# Nanobody variants against a bacterial phage ABA sandwich domain-containing protein

The target was a phage ABA sandwich domain-containing protein from bacteria.

Target sequence: MITDRELLELAAKTVGVNGQYFWNIDDAGIETEGGRVWNPLSDDGDALRLAVTLRFRVSTPTAGVRYGERAVAESQDRPHGVFSNCGDEALDKADPLAATRRAIVRAAAEIGKTMPS

Starting nanobody, numbered sequentially along the chain: QVQLQESGGGLVQPGGSLRLSCAASGFTIRNTFMSWVRQAPGEGREWVSSILPGGGLTYYADSVKGRFTIARDNVKNTLYLLMDSLKSDDTAVYYCARVDMLSLDLFSSWGQGTQVTVSS

Here is the predicted structure of the unmutated complex.
Amino acid sequence: MITDRELLELAAKTVGVNGQYFWNIDDAGIETEGGRVWNPLSDDGDALRLAVTLRFRVSTPTAGVRYGERAVAESQDRPHGVFSNCGDEALDKADPLAATRRAIVRAAAEIGKTMPS
Amino acid sequence: QVQLQESGGGLVQPGGSLRLSCAASGFTIRNTFMSWVRQAPGEGREWVSSILPGGGLTYYADSVKGRFTIARDNVKNTLYLLMDSLKSDDTAVYYCARVDMLSLDLFSSWGQGTQVTVSS
């Protein structure tokens, strides 16, 4: 079981986002210098930039053809292919935007697991 | 202030080799996502290769796989692109770029480019 904090820390590693995990009532994510909080699980822009940078192919739950009604982020580029859904099929139906962001972050985290600390 | 300066381009025959360099200042490339991007006359910019922070994971466009190698020297703070088996389709201005996930523009800094010309 991997937590949202762990997912964000692994994803941040892949793209050089440096900072500490931050959480309060209003916000959560990787707090960087200057106070900007980075969180591709909750911010569409952060998720999109992550997917573009890592060159993922992204399928949304509403696309439906290749992977059913599931959010999927995938890459076939070296060194390793990655393939991730959002990990919760109920989320695909309830909140397709959040499911898509989560699929992107989970795919990035798989890359991050292969990188030294 | 971030600066990137590319060098090492030139005129080569098909099948030839070149090594491009990108000297970085104002930041440390060791933990930065870095890319090479190229632009041929009359074309848009085309991603060539990237190197991820830390352990040296690398990605390449299909058009250059097996022929090009991206590398960095953390001591000299310099990014390299080693190009072998050059083809006429590789003719372009080559830019190195720093990716900044916190910016609205992903490629927040890049150099002025270095011309690579492959002709018989």

All structures and effects reported here came from computational predictions of the interface, not from measurements.

## Trial 1: Y59W

The edit Y59W enlarged an aromatic residue in CDR2 that only grazed target D77, R78 and I111. The modelled interface was essentially unchanged in quality, and the starting design remained the parent. W59 packed against target L54 and D77, but binder L57 lost its packing on target M115, so the gain and the loss may have cancelled.

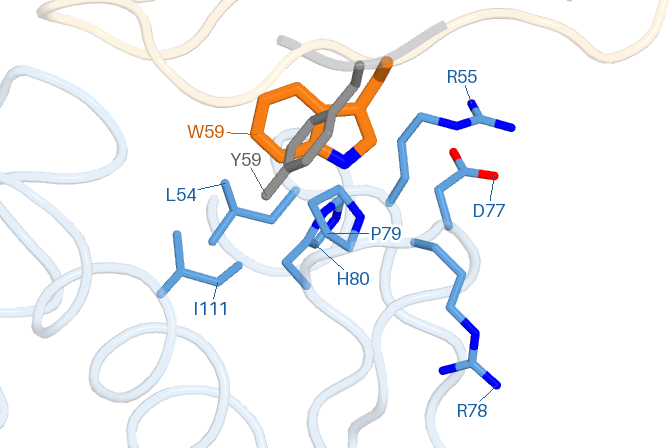
Y59W near target L54, D77, R78 and I111, with the old side chain in gray, the new one in orange and target residues in blue. Each close-up shows one of several predicted models, with close polar atoms joined by dashes; only those that persist from model to model count as bonds in the text.

## Trial 2: P53F

P53F replaced the CDR2 proline that rested on T14, in a target helix. The modelled interface deteriorated sharply, and the edit was dropped. The variant could not be placed on the target with confidence. Phenylalanine may have been too large for the site, or the loop may have depended on proline's restricted backbone.

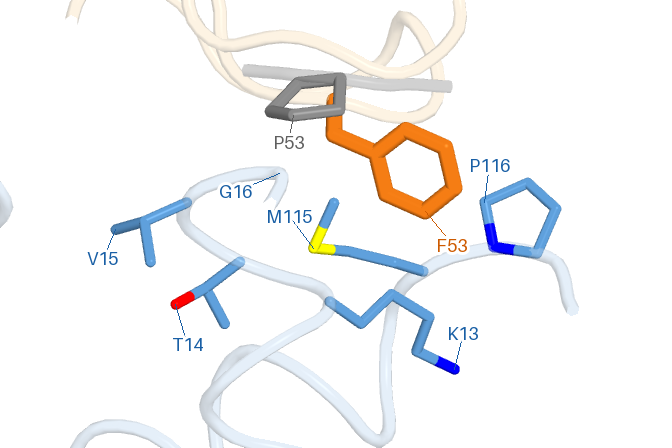
P53F beside target T14, V15 and G16.

## Trial 3: G54N, L57I and L104G

This trial combined G54N and L57I in CDR2 with L104G in CDR3. In the parent, G54 had no steady target contact, L57 lay against target M115, and L104 brushed target R49. Together the edits improved the modelled interface, and the variant became the parent.

I57 kept the contact with M115 and added target H80, while N54 and G104 only skimmed target P116 and R49, respectively. Elsewhere, binder Y59 settled against target D77, and binder L102 gained a backbone hydrogen bond to target R36. These additions plausibly explained the gain, although no single edit could be credited.

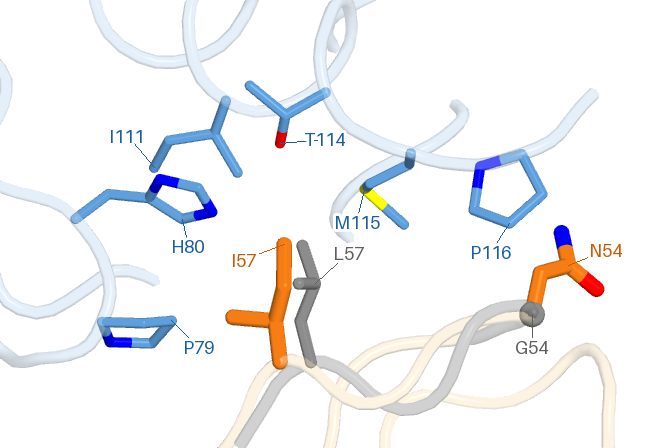
L57I and G54N with target H80, M115 and P116.

## Trial 4: L106I

In CDR3, L106I exchanged a leucine that leaned on target R49 for its isomer. The modelled interface neither improved nor deteriorated appreciably, so the parent was kept. I106 contacted both R49 and V52 on a target helix, suggesting that either aliphatic shape could cover this surface.

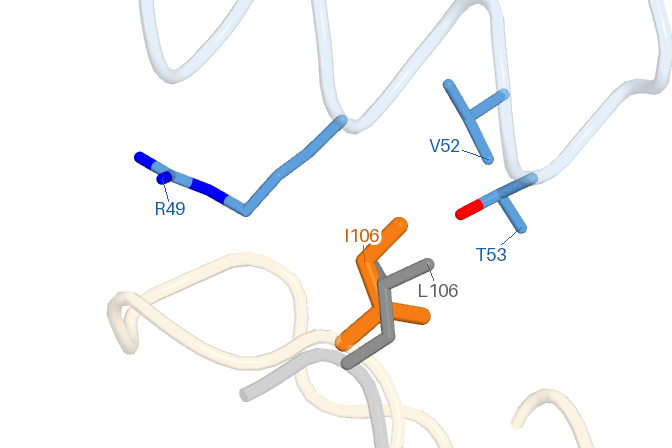
L106I alongside target R49, V52 and T53.

## Trial 5: M101I

M101I shortened a CDR3 residue that packed against target V15, V17, R49, L50 and T53 and made a backbone hydrogen bond to R49. With the modelled interface holding level, the edit was not carried forward. I101 gave up V17 and L50 but retained the other contacts, including the hydrogen bond, and binder Y59 picked up target R78. The full reach of methionine therefore appeared dispensable.

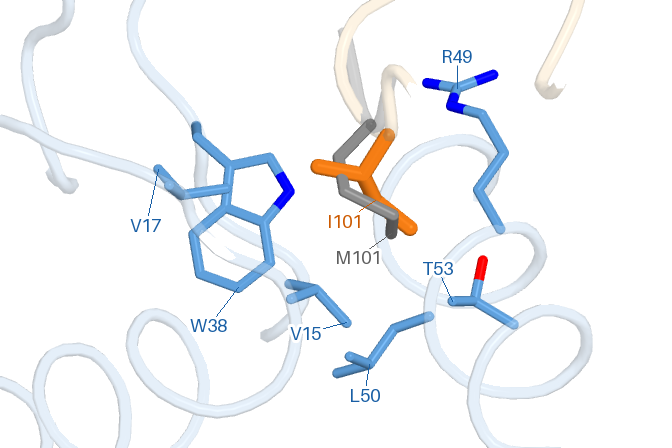
M101I among target V15, V17, R49, L50 and T53.

## Trial 6: G55R

The edit G55R put a long, charged side chain on a CDR2 glycine that had only slight contact with target P116. A large deterioration of the modelled interface followed, and the parent stood. No reliable binding arrangement emerged. Glycine permits backbone angles that other residues adopt poorly, so arginine may have distorted the turn, or it may simply have lacked room.

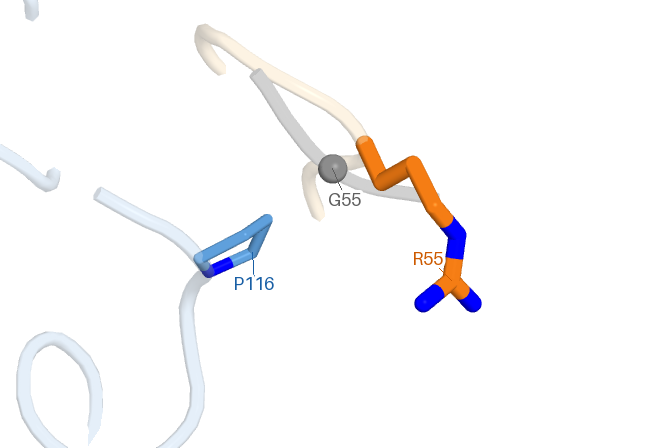
G55R next to target P116.

## Trial 7: F33L, T58H and M101W

Each CDR received an edit: F33L in CDR1, T58H in CDR2 and M101W in CDR3. F33 had rested on target V15 and T53, and T58 had grazed target R78 and P79. M101 had spanned target V15, V17, R49, L50 and T53, with its backbone hydrogen bond to R49.

The modelled interface deteriorated greatly, and none of the edits was kept. The complex was too uncertain for contacts to be assigned. Crowding by tryptophan at the well-surrounded position 101 was one plausible cause, but its effect could not be separated from the others.

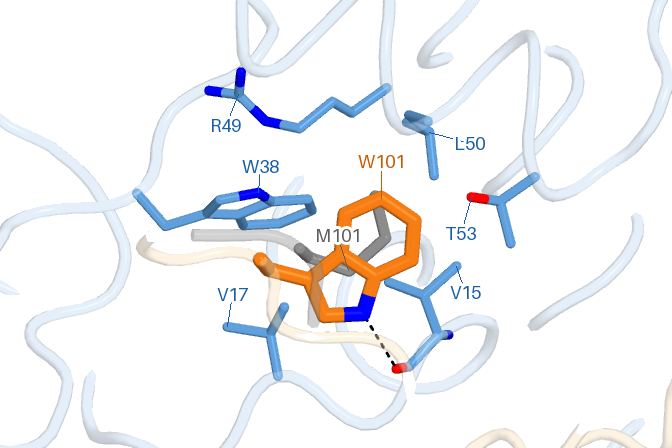
M101W among target V15, V17, W38, R49, L50 and T53.

## Trial 8: M101V

M101V placed a small, branched residue where the CDR3 methionine had contacted target V15, V17, R49, L50 and T53. The modelled interface improved, making this variant the new parent.

V101 packed against only V15 and T53 and preserved the backbone hydrogen bond to R49, while binder Y59 lost its packing on target R55. The contacts alone did not explain the gain. A compact, less flexible side chain may have seated the loop more easily; since the similarly branched isoleucine had been neutral, size probably mattered.

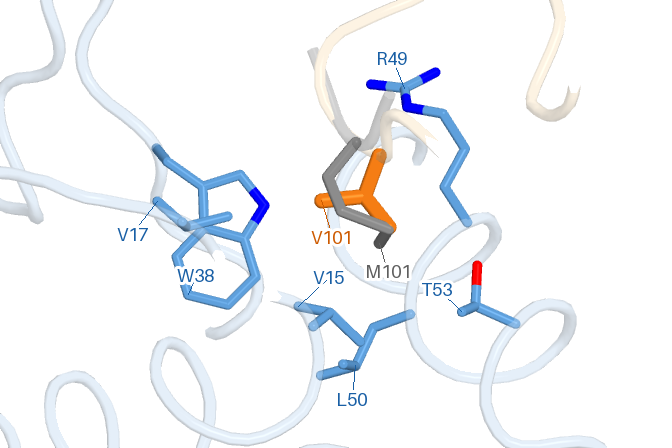
M101V with target V15, R49 and T53.

## Trial 9: P53W, Y59F and V101M

P53W and Y59F in CDR2 were combined with V101M in CDR3. In the parent, P53 lay against target T14, V15 and G16, and Y59 against target D77. V101 touched target V15 and T53 and had a backbone hydrogen bond to R49.

The combination caused a severe deterioration of the modelled interface and was discarded. The prediction gave no dependable placement of the binder. Restoring methionine undid an earlier gain, and the result resembled that of P53F, making a bulky ring at position 53 a likely contributor, though an unproven one.

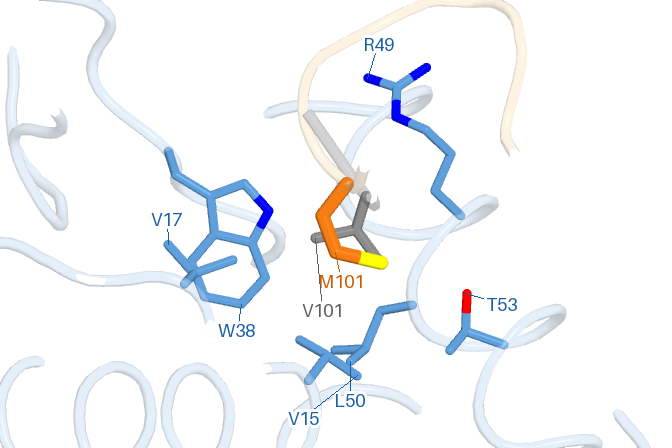
V101M near target V15, V17, R49, L50 and T53.

## Trial 10: N54V, V101I and S103E

This trial joined N54V in CDR2 to V101I and S103E in CDR3. N54 and S103 had lightly touched target P116 and R49, respectively, and V101 had sat on target V15 and T53. The modelled interface deteriorated, and the parent was retained.

V54 skimmed target P116 and S117, and E103 formed no salt bridge with R49 despite its opposite charge. I101 kept the backbone hydrogen bond and packed against target V15, R49 and L50, but not T53. The decline was consistent with the earlier advantage of valine over isoleucine, although the other edits could have contributed.

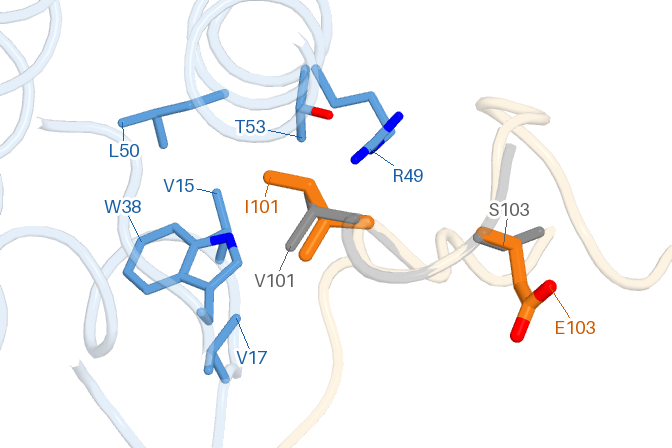
V101I and S103E with target V15, R49, L50 and T53.

## Trial 11: L52I

L52I moved the branch point of a CDR2 side chain that contacted target T14 and M115. The quality of the modelled interface stayed about the same, and leucine was kept. I52 held both contacts. Binder Y59 regained target R55 while binder I57 lost M115, which suggested that packing had been redistributed without net benefit.

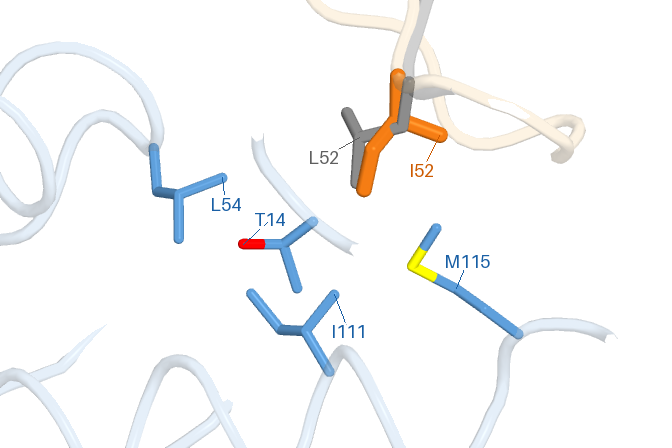
L52I amid target T14, L54, I111 and M115.

## Trial 12: F33V

In CDR1, F33V removed an aromatic ring that lay on target V15 and T53. This edit improved the modelled interface and was carried into the parent.

V33 reached the same target residues, while its surroundings rearranged. Binder L52 shifted from target T14 to L54, binder P53 lost target G16, and binder Y59 gained target R55. Framework residue K65 also formed a salt bridge with target D77. The smaller side chain may have let the nanobody settle at a more favorable angle.

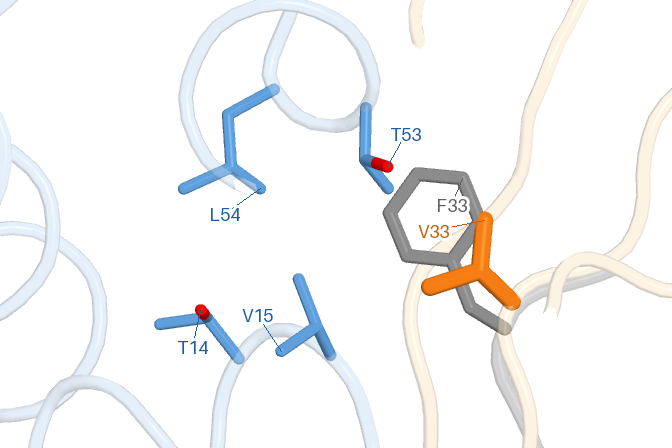
F33V beside target T14, V15, T53 and L54.

## Trial 13: L52W, P53E and I57Y

The edits L52W, P53E and I57Y all fell in CDR2. L52 had packed against target L54 and M115, P53 against target T14 and V15, and I57 against target H80 and M115. The modelled interface deteriorated steeply, leaving the parent in place. No trustworthy pose was obtained. Adding large rings and a charge while removing proline probably disrupted the fit of this compact loop, but the individual effects were unresolved.

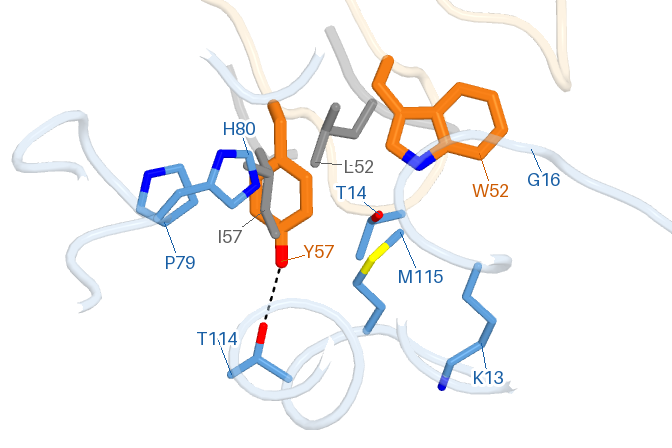
I57Y and L52W with target T14, H80 and M115.

## Trial 14: L102K

L102K introduced a positive charge in CDR3, where leucine had covered the target strand residues T32, R36 and W38 and made a backbone hydrogen bond to R36. The result was a large deterioration of the modelled interface, and the edit was rejected. The binder's position on the target became uncertain. Lysine probably matched the nonpolar face of W38 poorly and may have been repelled by R36.

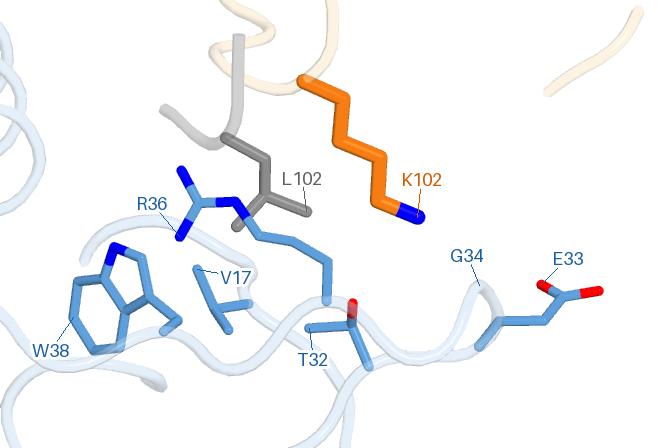
L102K laid onto the parent's pose, near target T32, R36 and W38.

## Trial 15: I57H

I57H substituted a polar ring for the CDR2 isoleucine that rested on target H80 and M115. The modelled interface remained comparable to that of the parent, which was kept. H57 preserved both packing contacts and added hydrogen bonds to target H80 and T114. Those bonds may only have repaid the cost of removing water from histidine.

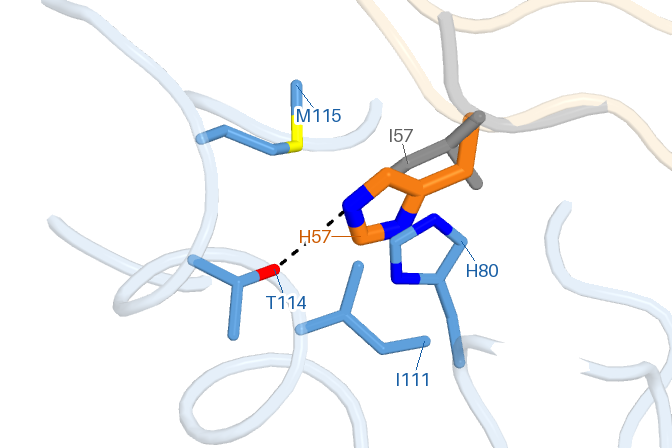
I57H with target H80, T114 and M115.

## Trial 16: N31T

N31T altered a CDR1 residue in marginal contact with target G16. It made little difference to the modelled interface and was not adopted. T31 brushed target G16 and N18, and binder I57 lost its packing on target H80. Position 31 seemed peripheral enough to accept either small polar residue.

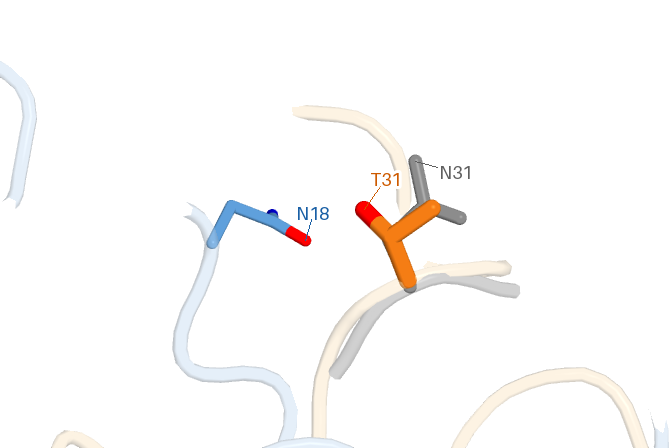
N31T next to target N18.

## The resulting design and the target's preferences

The best design overall was the variant from trial 12, which carried F33V, G54N, L57I, M101V and L104G. Its modelled interface was greatly improved over that of the starting design and was predicted with moderate confidence.

Final sequence: QVQLQESGGGLVQPGGSLRLSCAASGFTIRNTVMSWVRQAPGEGREWVSSILPNGGITYYADSVKGRFTIARDNVKNTLYLLMDSLKSDDTAVYYCARVDVLSGDLFSSWGQGTQVTVSS

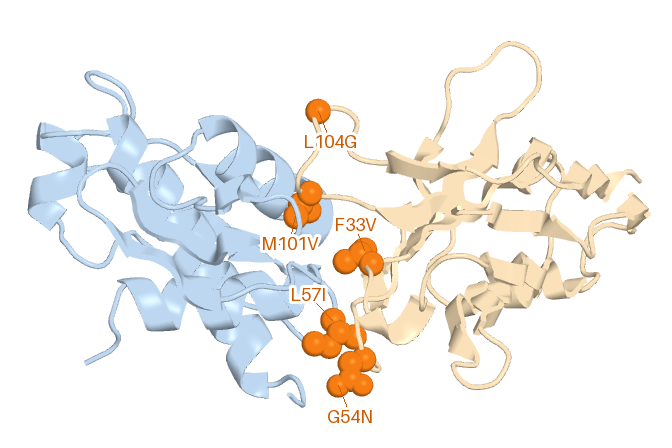
The whole final complex, with the target in pale blue, the binder in pale orange and side chains that differ from the start as orange spheres.

The predictions favored compact, nonpolar side chains at the center of the interface. Valine was the best residue tried at binder positions 33 and 101, both facing the helical target residues V15 and T53. In CDR3, L102 covered target T32, R36 and W38, and L106 covered target R49 and V52. Backbone hydrogen bonds tied binder V101 and S103 to target R49, and binder L102 to target R36.

In CDR2, the predictions favored keeping P53 against target T14 and V15, with medium-sized residues around target M115: leucine or isoleucine at binder position 52, and isoleucine or histidine at 57. Binder Y59, where tryptophan was also tolerated, met target R55 and D77. The framework added W47 against target R55 and the salt bridge from K65 to target D77.

The predictions most clearly disfavored phenylalanine at binder position 53, arginine in place of G55, and lysine in place of L102. Large aromatic residues at 52, 57 and 101 were also suspect, but were tried only alongside other edits. Extra contacts alone did not reliably help, and at positions 33 and 101 a smaller side chain gave the better modelled interface.